Minibinder variants against a hemerythrin HHE domain protein from Nannocystis

The target is a hemerythrin HHE cation binding domain-containing protein from Nannocystis, and the sequence shown may be one domain of it. Hemerythrin-like domains are helical bundles that typically bind metal ions.

Target sequence: MSEPTIWDLLERDHEALGALLADIQAAPEAAARGLLPRFVCELTAHARAKGSVLYGHLLHDERARAQVVEGLEELERIRAAHADLELLPAGDEKWSVRLAALADAVRTHFRVEKTELLALARQALSEVQATELGARYLAERARIKGDLSCFADSR

The binder is a 70-residue helical minibinder.

Starting binder sequence: MPNIEYQAIIQDVISAYLSTIPDDHEDAAFYQDARRKRDRYIDAAENGTPEEEAEALAEAREVVRAIARR

In silico complex, binder last:
């Protein structure tokens, strides 16, 4: 049984985040608002760990640099969509549309990253390197989640 | 309430990139400037007006693009 690569771990995290996002979209607004902090916390830890472990490394790679820039632009669009959603008071009629915009931004980012940036990254890194980055990714994500107190707000 | 801390994501990416750049690199001024702009965005996001944050964000995004063009 081999140790997971960073590719395996990113795929698992995208699946988990996608599932939570689907739960949020299926829920009534009050319940969705209760779940959203967990989603944002998990996504932030994922994005920060991915940034420090993989994106920063790939900025040195001539073939991948442009896609690192695109990935960061996508993450900023996610931040903006989330900020726009958070501005809405409870019961605002725009809730569904802005939640859909956030969900679209997230799902687009996961899809484009998988098909473009990660395809290039797999070509640039050996399996040994990918396994080493996987271990670093898990450690960094855990550290960031602890700092963000993802588990402290369960109301 | 947690938010998507984009300033921290940018910080992490720029810091990781710079971690392999020697302190005495011939382009030291460029890399020092990149560090200052990274730190500026973090500060503006935490303490600035929305306008200051937007300006610092635009600047930080340009740092990443400038790195990518090298």
């Amino acid at each position: 049984m081999s140790e997971p690569t960073i590719w395996d771990l990113l795929e698992r995290d995208h699946e988990a985040l996608g599932a939570l996002l689907a739960d949020i979209q299926a829920a009534p607004e009050a319940a969705a608002r209760g779940l959203l902090p967990r989603f944002v916390c998990e996504l932030t830890a994922h994005a920060r760990a991915k940034g420090s472990v993989l994106y920063g490394h790939l900025l040195h790679d001539e073939r991948a640099r442009a896609q690192v820039v695109e990935g960061l632009e996508e993450l900023e669009r996610i931040r903006a969509a989330h900020a726009d959603l958070e501005l809405l008071p409870a019961g605002d009629e725009k809730w569904s549309v802005r939640l859909a915009a956030l969900a679209d931004a997230v799902r687009t980012h996961f899809r484009v990253e998988k098909t473009e940036l990660l395809a290039l990254a797999r070509q640039a890194l050996s399996e040994v390197q990918a396994t080493e980055l996987g271990a670093r990714y898990l450690a960094e994500r855990a550290r960031i989640k602890g700092d963000l107190s993802c588990f402290a707000d369960s109301r | 309430m947690p938010n998507i801390e984009y300033q921290a994501i940018i910080q992490d990416v720029i810091s990781a990139y710079l971690s392999t750049i020697p302190d005495d690199h011939e382009d030291a001024a460029f890399y020092q400037d990149a560090r200052r702009k990274r730190d500026r965005y973090i500060d503006a996001a935490e303490n600035g007006t929305p306008e200051e944050e937007a300006e610092a964000l635009a600047e930080a995004r340009e740092v990443v693009r400038a790195i990518a063009r090298r």

The site is a mostly helical surface of the target. Leu59, Val69, Leu72 and Leu75 give it greasy patches, while Arg48, Arg65, Glu73, Glu76 and Arg79 supply charge around them. His60, in a loop, lies at one edge. The binder covers this surface with helix 1 (roughly residues 3 to 20) and with helix 3 near its C-terminus. Structures and effects alike are computed, not measured: each effect reflects how a structure prediction model rated the interface. Each variant was compared with the current lead, which at the outset was the starting design.

The Y17F/R70E variant was predicted to be deleterious, so the current lead stayed. Binder Tyr17, near the end of helix 1, lay against target Leu59 and His60, and its backbone hydrogen-bonded to His60. Phe17 kept all of this, losing only the hydroxyl. At the C-terminal end, the backbone hydrogen bond from binder residue 70 to target Arg65 disappeared with Glu70, and little contact remained there. That loss may have contributed, but the two swaps were not separated.

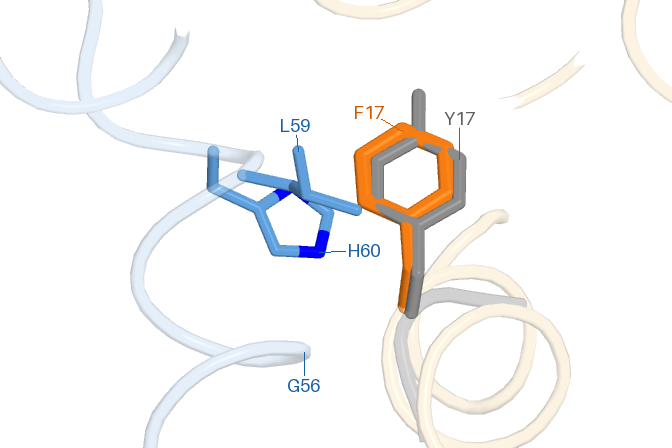
Y17F in close-up, with the old side chain in gray, the new one in orange and the target's Gly56, Leu59 and His60 in blue. These views use one predicted model apiece and draw its polar contacts as dashes; the text goes by what most predictions agree on, which may be fewer bonds.

Y6F/Q32R was predicted to be neutral and was not carried forward. Tyr6, in helix 1, had hydrogen-bonded through its side chain to the backbone of target Leu72 while touching Leu72, Leu75, Glu76 and Arg79. Phe6 gave up that bond and rested on Leu43, Thr44, Leu75 and Arg79 instead. The new greasy contacts may have offset the lost hydrogen bond. Residue 32, in helix 2, had no steady target contact as either Gln or Arg.

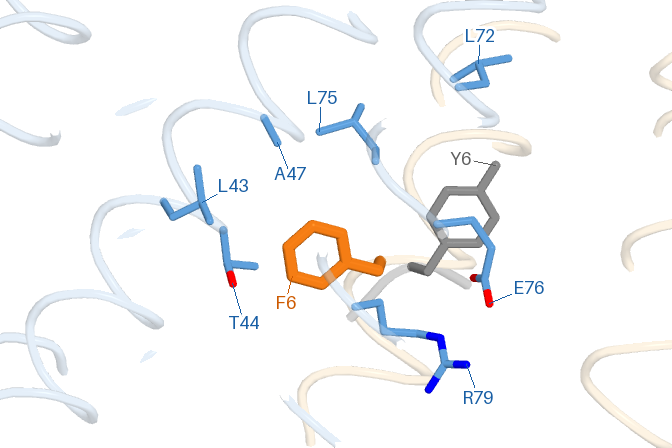
Y6F in close-up, with target residues Leu43, Thr44, Ala47, Leu72, Leu75, Glu76 and Arg79.

Next came Y17N/R61Y/R70Q, predicted to be strongly deleterious; the current lead was unchanged. Asn17 still reached Leu59 and His60, and even added side-chain hydrogen bonds to His60 and to the backbone of Gly56. In helix 3, Tyr61 replaced an Arg that had formed a salt bridge with target Glu73, leaving a hydrogen bond to Glu73 and contact with Leu72. Gln70 lost the backbone bond to Arg65. One plausible reason for the drop is the exchange of a full charge pair for a weaker polar contact at residue 61, though the three swaps came together.

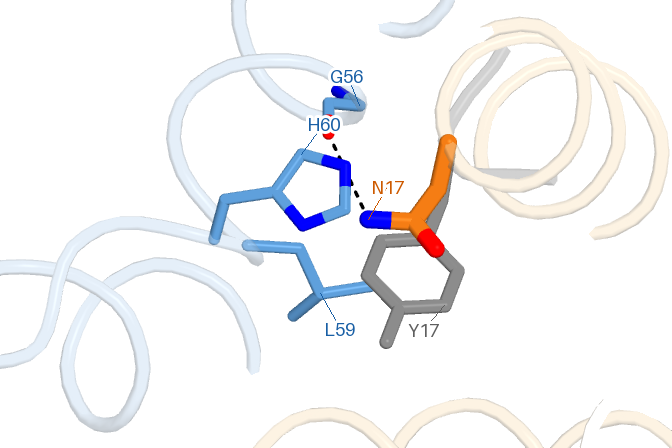
Y17N in close-up, with target residues Gly56, Leu59 and His60.

The E5T/A8E/I21Q variant was predicted to be deleterious, and none of it was kept. Glu5 and Ala8 both sit in helix 1 near target Arg48. Thr5 ended the salt bridge that Glu5 had made with Arg48 and had no steady contact of its own, while Glu8 formed a new salt bridge with the same arginine. The charge pair was therefore moved rather than lost, and the contacts at these two positions do not explain the decline. Residue 21, in a loop, made only marginal contact with His60 before and after.

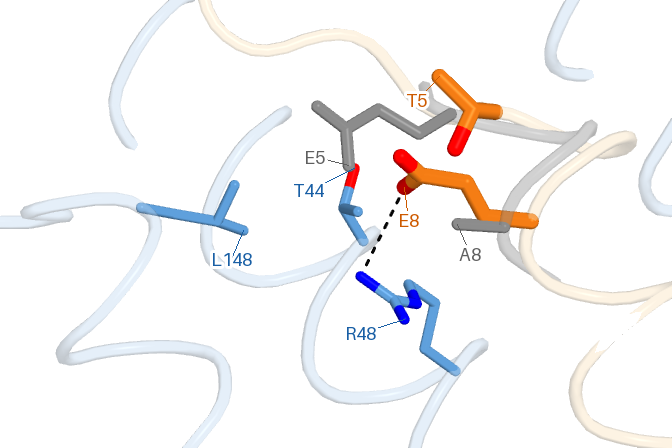
E5T and A8E in close-up, with target residues Thr44, Arg48 and Leu148.

A8T/V13L/R65Y was predicted to be strongly deleterious, leaving the current lead in place. Thr8 gained a hydrogen bond to Arg48. Leu13, a longer side chain in the middle of helix 1, lost contact with Gly51 and reached Gly56 and Leu59, keeping Tyr55 and Leu72. In helix 3, Tyr65 kept only a hydrogen bond to Glu73 where Arg65 had made a salt bridge, and neighboring binder Arg61 lost its salt bridge to Glu73 too. Losing both positive-to-negative pairings at Glu73 is a likely part of the cost.

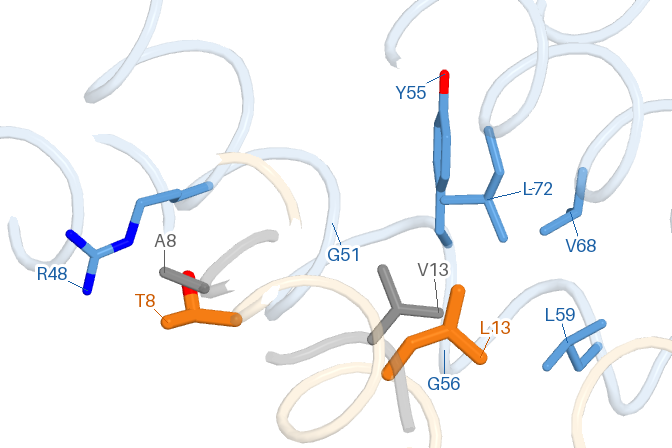
V13L and A8T in close-up, with target residues Arg48, Gly51, Tyr55, Gly56, Leu59, Val68 and Leu72.

For I9Q/D12A, the effect was predicted to be strongly deleterious, and neither swap was adopted. Ile9, in helix 1, had rested on Ala47 and Arg48; Gln9 touched Ala47 and Leu75, placing a polar side chain beside greasy ones. Asp12 had paired with Arg48 in a salt bridge and touched Ser52, and Ala12 could keep only the Ser52 contact. The lost charge on residue 12 and the added polarity at residue 9 both fit the outcome, but their shares are unknown.

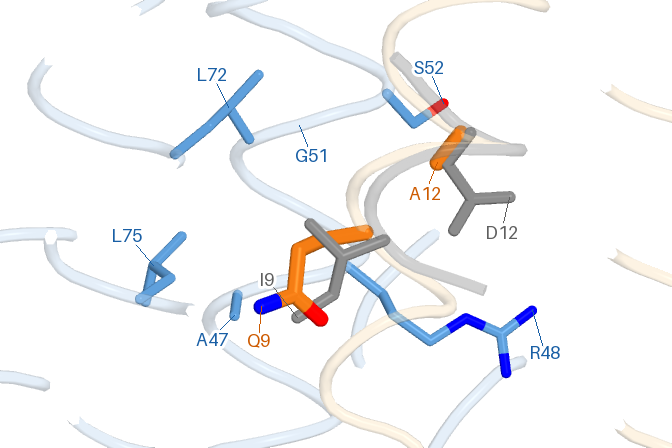
I9Q and D12A in close-up, with target residues Ala47, Arg48, Gly51, Ser52, Leu72 and Leu75.

N3L/Y17I was also predicted to be strongly deleterious, so the current lead carried on. At the start of helix 1, Leu3 preserved the backbone hydrogen bond to Thr44 that Asn3 had made. Ile17 still met Leu59 but lost both the contact with His60 and the backbone bond to it. A smaller, non-aromatic side chain probably fills this edge of the site less well than Tyr, although N3L may have contributed.

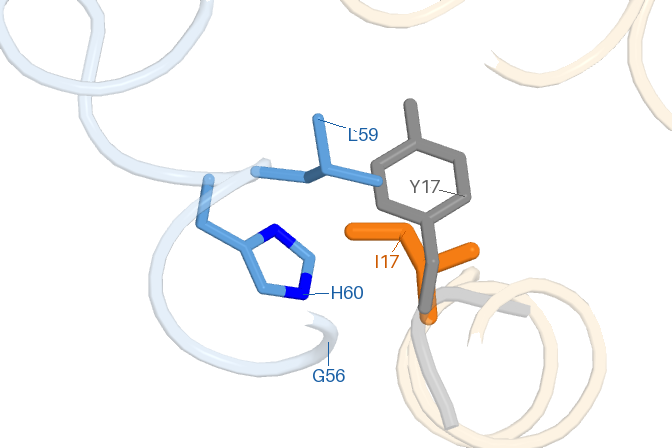
Y17I in close-up, with target residues Gly56, Leu59 and His60.

With D12E/A68V/R69P, the change was predicted to be strongly deleterious and was dropped. Glu12 kept the salt bridge to Arg48 and traded the Ser52 contact for more contact with Arg48. Near the end of helix 3, Val68 gained contacts with Ala66 and Val69 while keeping Arg65. Pro69 made only slight contact with Glu62 and Arg65, and the neighboring backbone bond from Arg70 to Arg65 was lost. Proline fits poorly within a helix, which may explain much of the result.

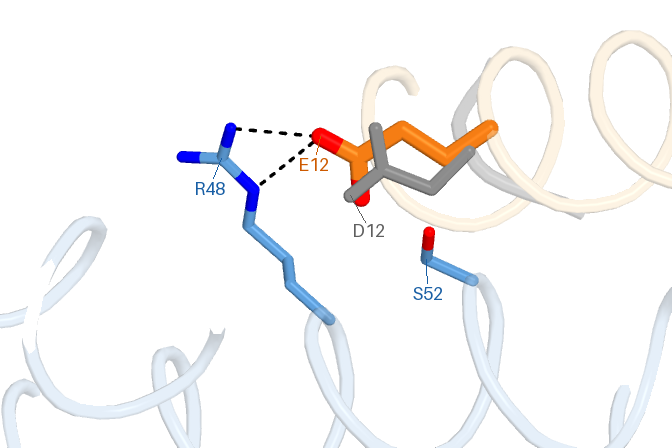
D12E in close-up, with target residues Arg48 and Ser52.

I4T/R70S was predicted to be deleterious and was not kept. Ile4, early in helix 1, had rested on Ile78, Arg79 and His82, whereas Thr4 had no steady target contact. Ser70, by contrast, retained the backbone hydrogen bond to Arg65. The shorter, more polar side chain at residue 4 is the likelier source of the loss, though both positions changed.

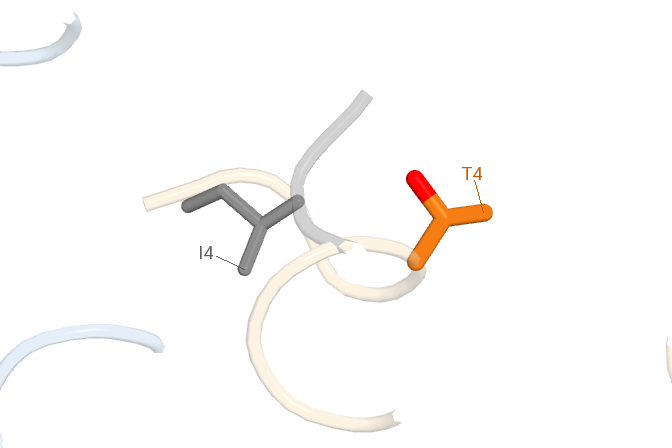
I4T in close-up, with the old binder laid onto the new pose and no target residue close enough to be drawn.

The Y6F/A8K variant was predicted to be beneficial and became the current lead, so both swaps were carried forward. Phe6 again exchanged the hydrogen bond to Leu72's backbone for greasy contact, this time with Leu43, Thr44, Ala47, Leu75 and Arg79. Lys8 rested on Arg48 as Ala8 had. Two positive side chains side by side would not be expected to attract, so charge does not account for the gain. Since Y6F with Q32R had been neutral, A8K may have mattered, but it was never tested alone.

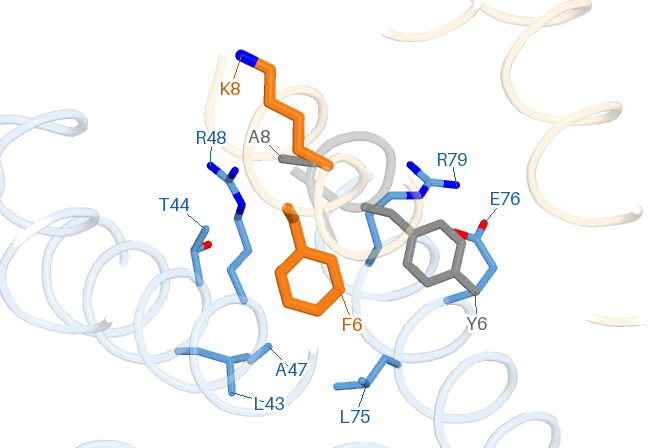
Y6F and A8K in close-up, with target residues Leu43, Thr44, Ala47, Arg48, Leu75, Glu76 and Arg79.

E5R/F6H, built on that lead, was predicted to be deleterious, and the lead stayed. Glu5 had been holding a salt bridge to Arg48 and touching Leu148; Arg5 lost both and lay against Val40 and Thr44. His6 kept Thr44, Ala47, Leu75 and Arg79, and hydrogen-bonded to the backbone of Leu75. Reversing the charge at residue 5 near Arg48 is a reasonable explanation, with a possible further cost from the more polar His6.

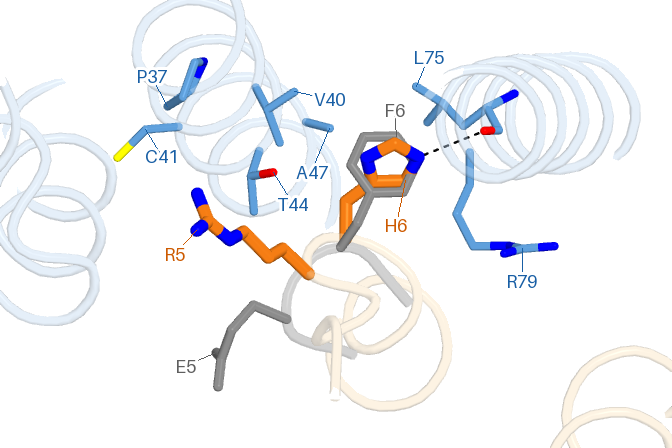
F6H and E5R in close-up, with target residues Pro37, Val40, Cys41, Thr44, Ala47, Leu75 and Arg79.

A16G/V64I was predicted to be neutral, and neither swap entered the lead. Gly16 nearly gave up the contact that Ala16, in helix 1, had made with Ser52. Ile64, in helix 3, kept Leu59 and added Leu72. A small loss at one position may have balanced a small gain at the other, but the pair cannot show this.

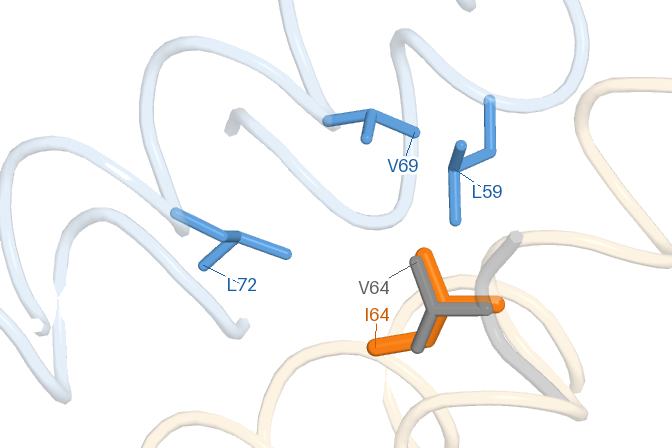
V64I in close-up, with target residues Leu59, Val69 and Leu72.

E5Q/R38M/A68G was predicted to be beneficial, and all three swaps joined the current lead. Gln5 replaced the salt bridge to Arg48 with a hydrogen bond, kept Leu148 and added Thr44. Residue 38, in helix 2, had no steady target contact before or after. Gly68 gave up Ala68's contact with Arg65 and only grazed Val69. Elsewhere, Met1 gained contact with Arg79 and a backbone bond to His82. The contacts do not show which swap helped.

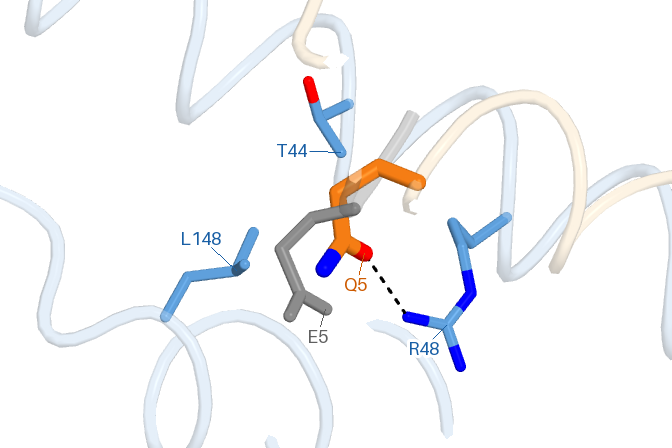
E5Q in close-up, with target residues Thr44, Arg48 and Leu148.

Q5W/F6L was predicted to be neutral and was left out. Trp5 spread over Leu43, Thr44, Ala47, Leu75 and Arg79 and hydrogen-bonded to Thr44, but lost Gln5's contacts with Arg48 and Leu148. Leu6 kept Leu72 and Glu76 while losing Leu75 and Arg79. The bulk gained at residue 5 may have compensated for the smaller side chain at residue 6.

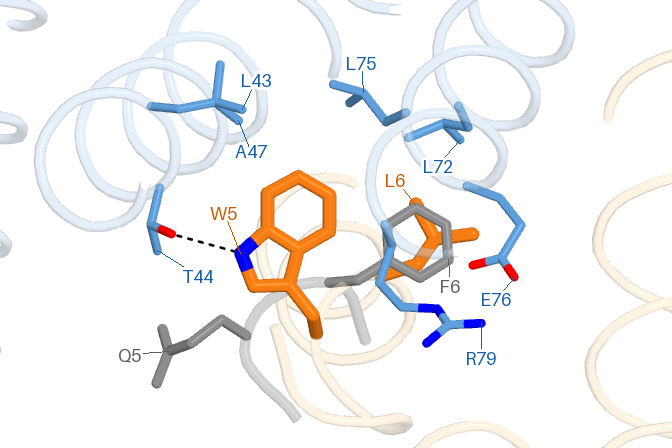
Q5W and F6L in close-up, with target residues Leu43, Thr44, Ala47, Leu72, Leu75, Glu76 and Arg79.

K8P/D12N was predicted to be strongly deleterious, and the lead did not change. Pro8 lost Lys8's contact with Arg48, Asn12 lost the salt bridge to Arg48 and all but slight contact with it, and the whole pose shifted. Proline in the middle of helix 1 probably disturbed the helix, while removing the charge from residue 12 may have added to the damage.

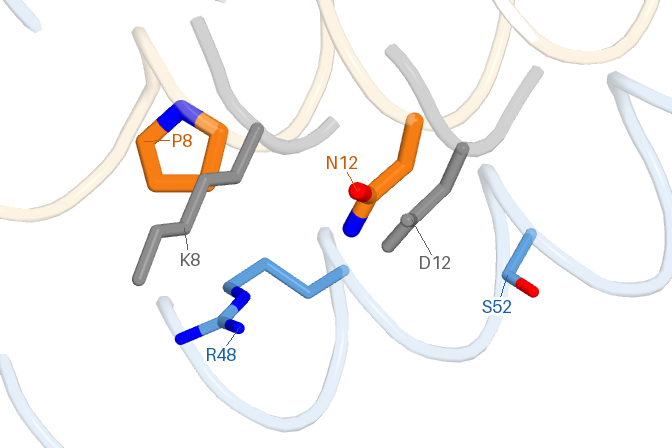
K8P and D12N in close-up, with target residues Arg48 and Ser52.

P2L/I67E was likewise predicted to be strongly deleterious and was not carried forward. Pro2, in the N-terminal loop, had made only marginal contacts, and Leu2 made none that held. Ile67, in helix 3, had rested on Arg65 and Val69; Glu67 kept only Val69. A charged side chain against greasy Val69 is a likely penalty. Arg70 also lost its contacts with Arg65, including the backbone bond.

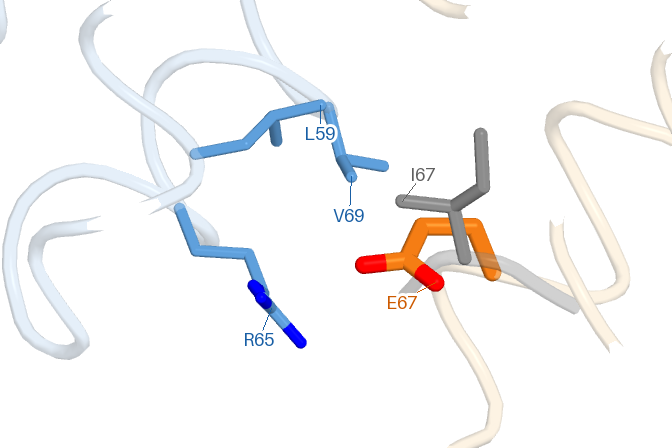
I67E in close-up, with target residues Leu59, Arg65 and Val69.

D12E/V64I was predicted to be beneficial, and both swaps entered the current lead. Glu12 preserved the salt bridge to Arg48 but dropped the Ser52 contact. Ile64 held on to Leu72 and added Val69 and Glu73, while nearby binder Arg61 gained a salt bridge to Glu76. The larger greasy side chain at residue 64 suits this patch, though the gain cannot be assigned to either swap.

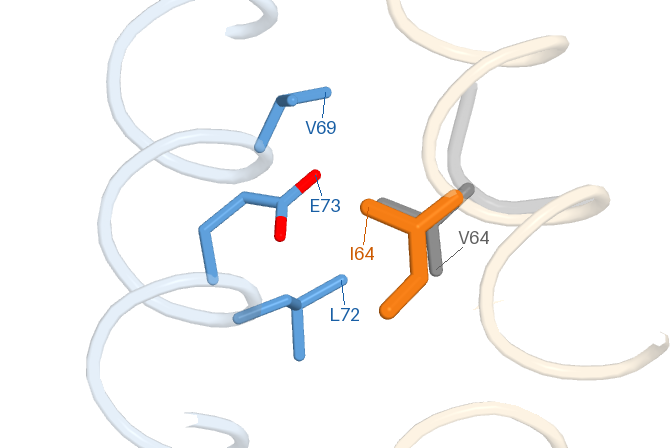
V64I in close-up, with target residues Val69, Leu72 and Glu73.

N3R/I64L was predicted to be neutral and was not adopted. Arg3 replaced Asn3's hydrogen bond to Arg79 with two like charges close together. Leu64 kept Val69 and Leu72 but lost Glu73. New contacts from Met1 and Pro2 may have offset the poorer charge match.

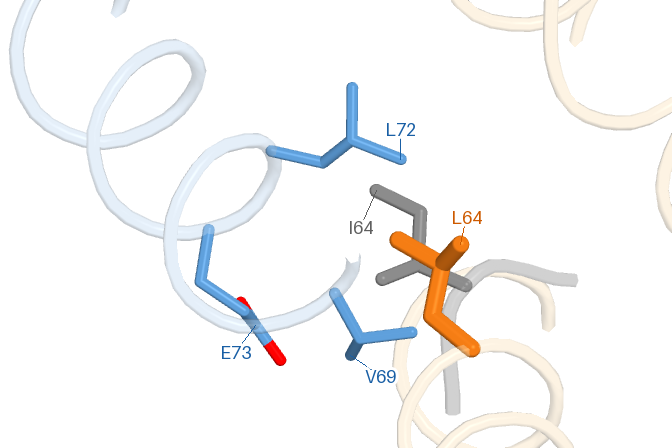
I64L in close-up, with target residues Val69, Leu72 and Glu73.

The best design overall was therefore the lead formed by D12E/V64I. It carried E5Q, Y6F, A8K, D12E, R38M, V64I and A68G, and together these were predicted to be strongly beneficial relative to the starting design. Its modelled interface was confident, but whether it binds is unknown.

Final binder sequence: MPNIQFQKIIQEVISAYLSTIPDDHEDAAFYQDARRKMDRYIDAAENGTPEEEAEALAEAREVIRAIGRR

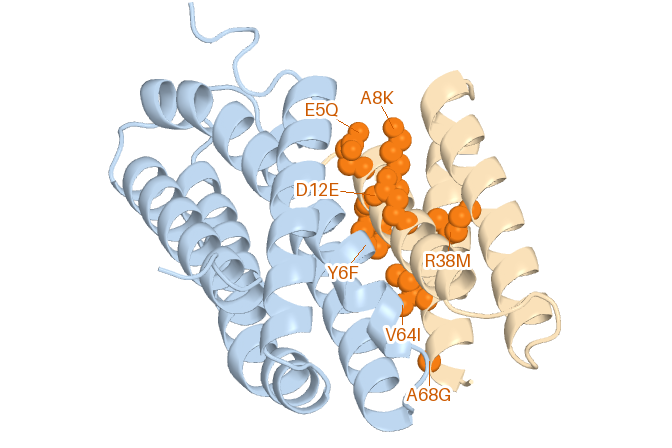
The whole final complex, with the target in pale blue, the binder in pale orange and the side chains that differ from the start shown as orange spheres.

For this target, the predictions favor a helix 1 that combines greasy contacts with a negative charge facing Arg48. Residue 12 carries that charge: Asp or Glu can pair with Arg48, and both variants that removed the charge fared much worse, each alongside another swap. Glu12 appeared in one poor variant and one good one, so its partners matter. Residue 5 does not need a charge, since Gln was accepted in an improved design, whereas Arg came with a loss.

Residue 6 favors a greasy side chain, with Phe the best supported and Leu tolerated beside Trp5. Residues 4 and 9 favor Ile over the polar swaps tried, and residue 17 favors Tyr over Phe, Asn or Ile, though always with another swap present. Lys8 belongs to the best design despite its closeness to Arg48, a result that simple charge matching does not explain.

In helix 3, residue 64 suits Ile or Leu against Val69 and Leu72, and residue 67 favors Ile over Glu. Arg61 and Arg65 are best kept as positive partners for the acidic Glu73 and Glu76, as both Tyr replacements came in much poorer variants. The predictions also advise against proline at residues 8 and 69 and against acidic or polar groups on the greasy patches. Because every variant combined swaps, each of these preferences remains provisional.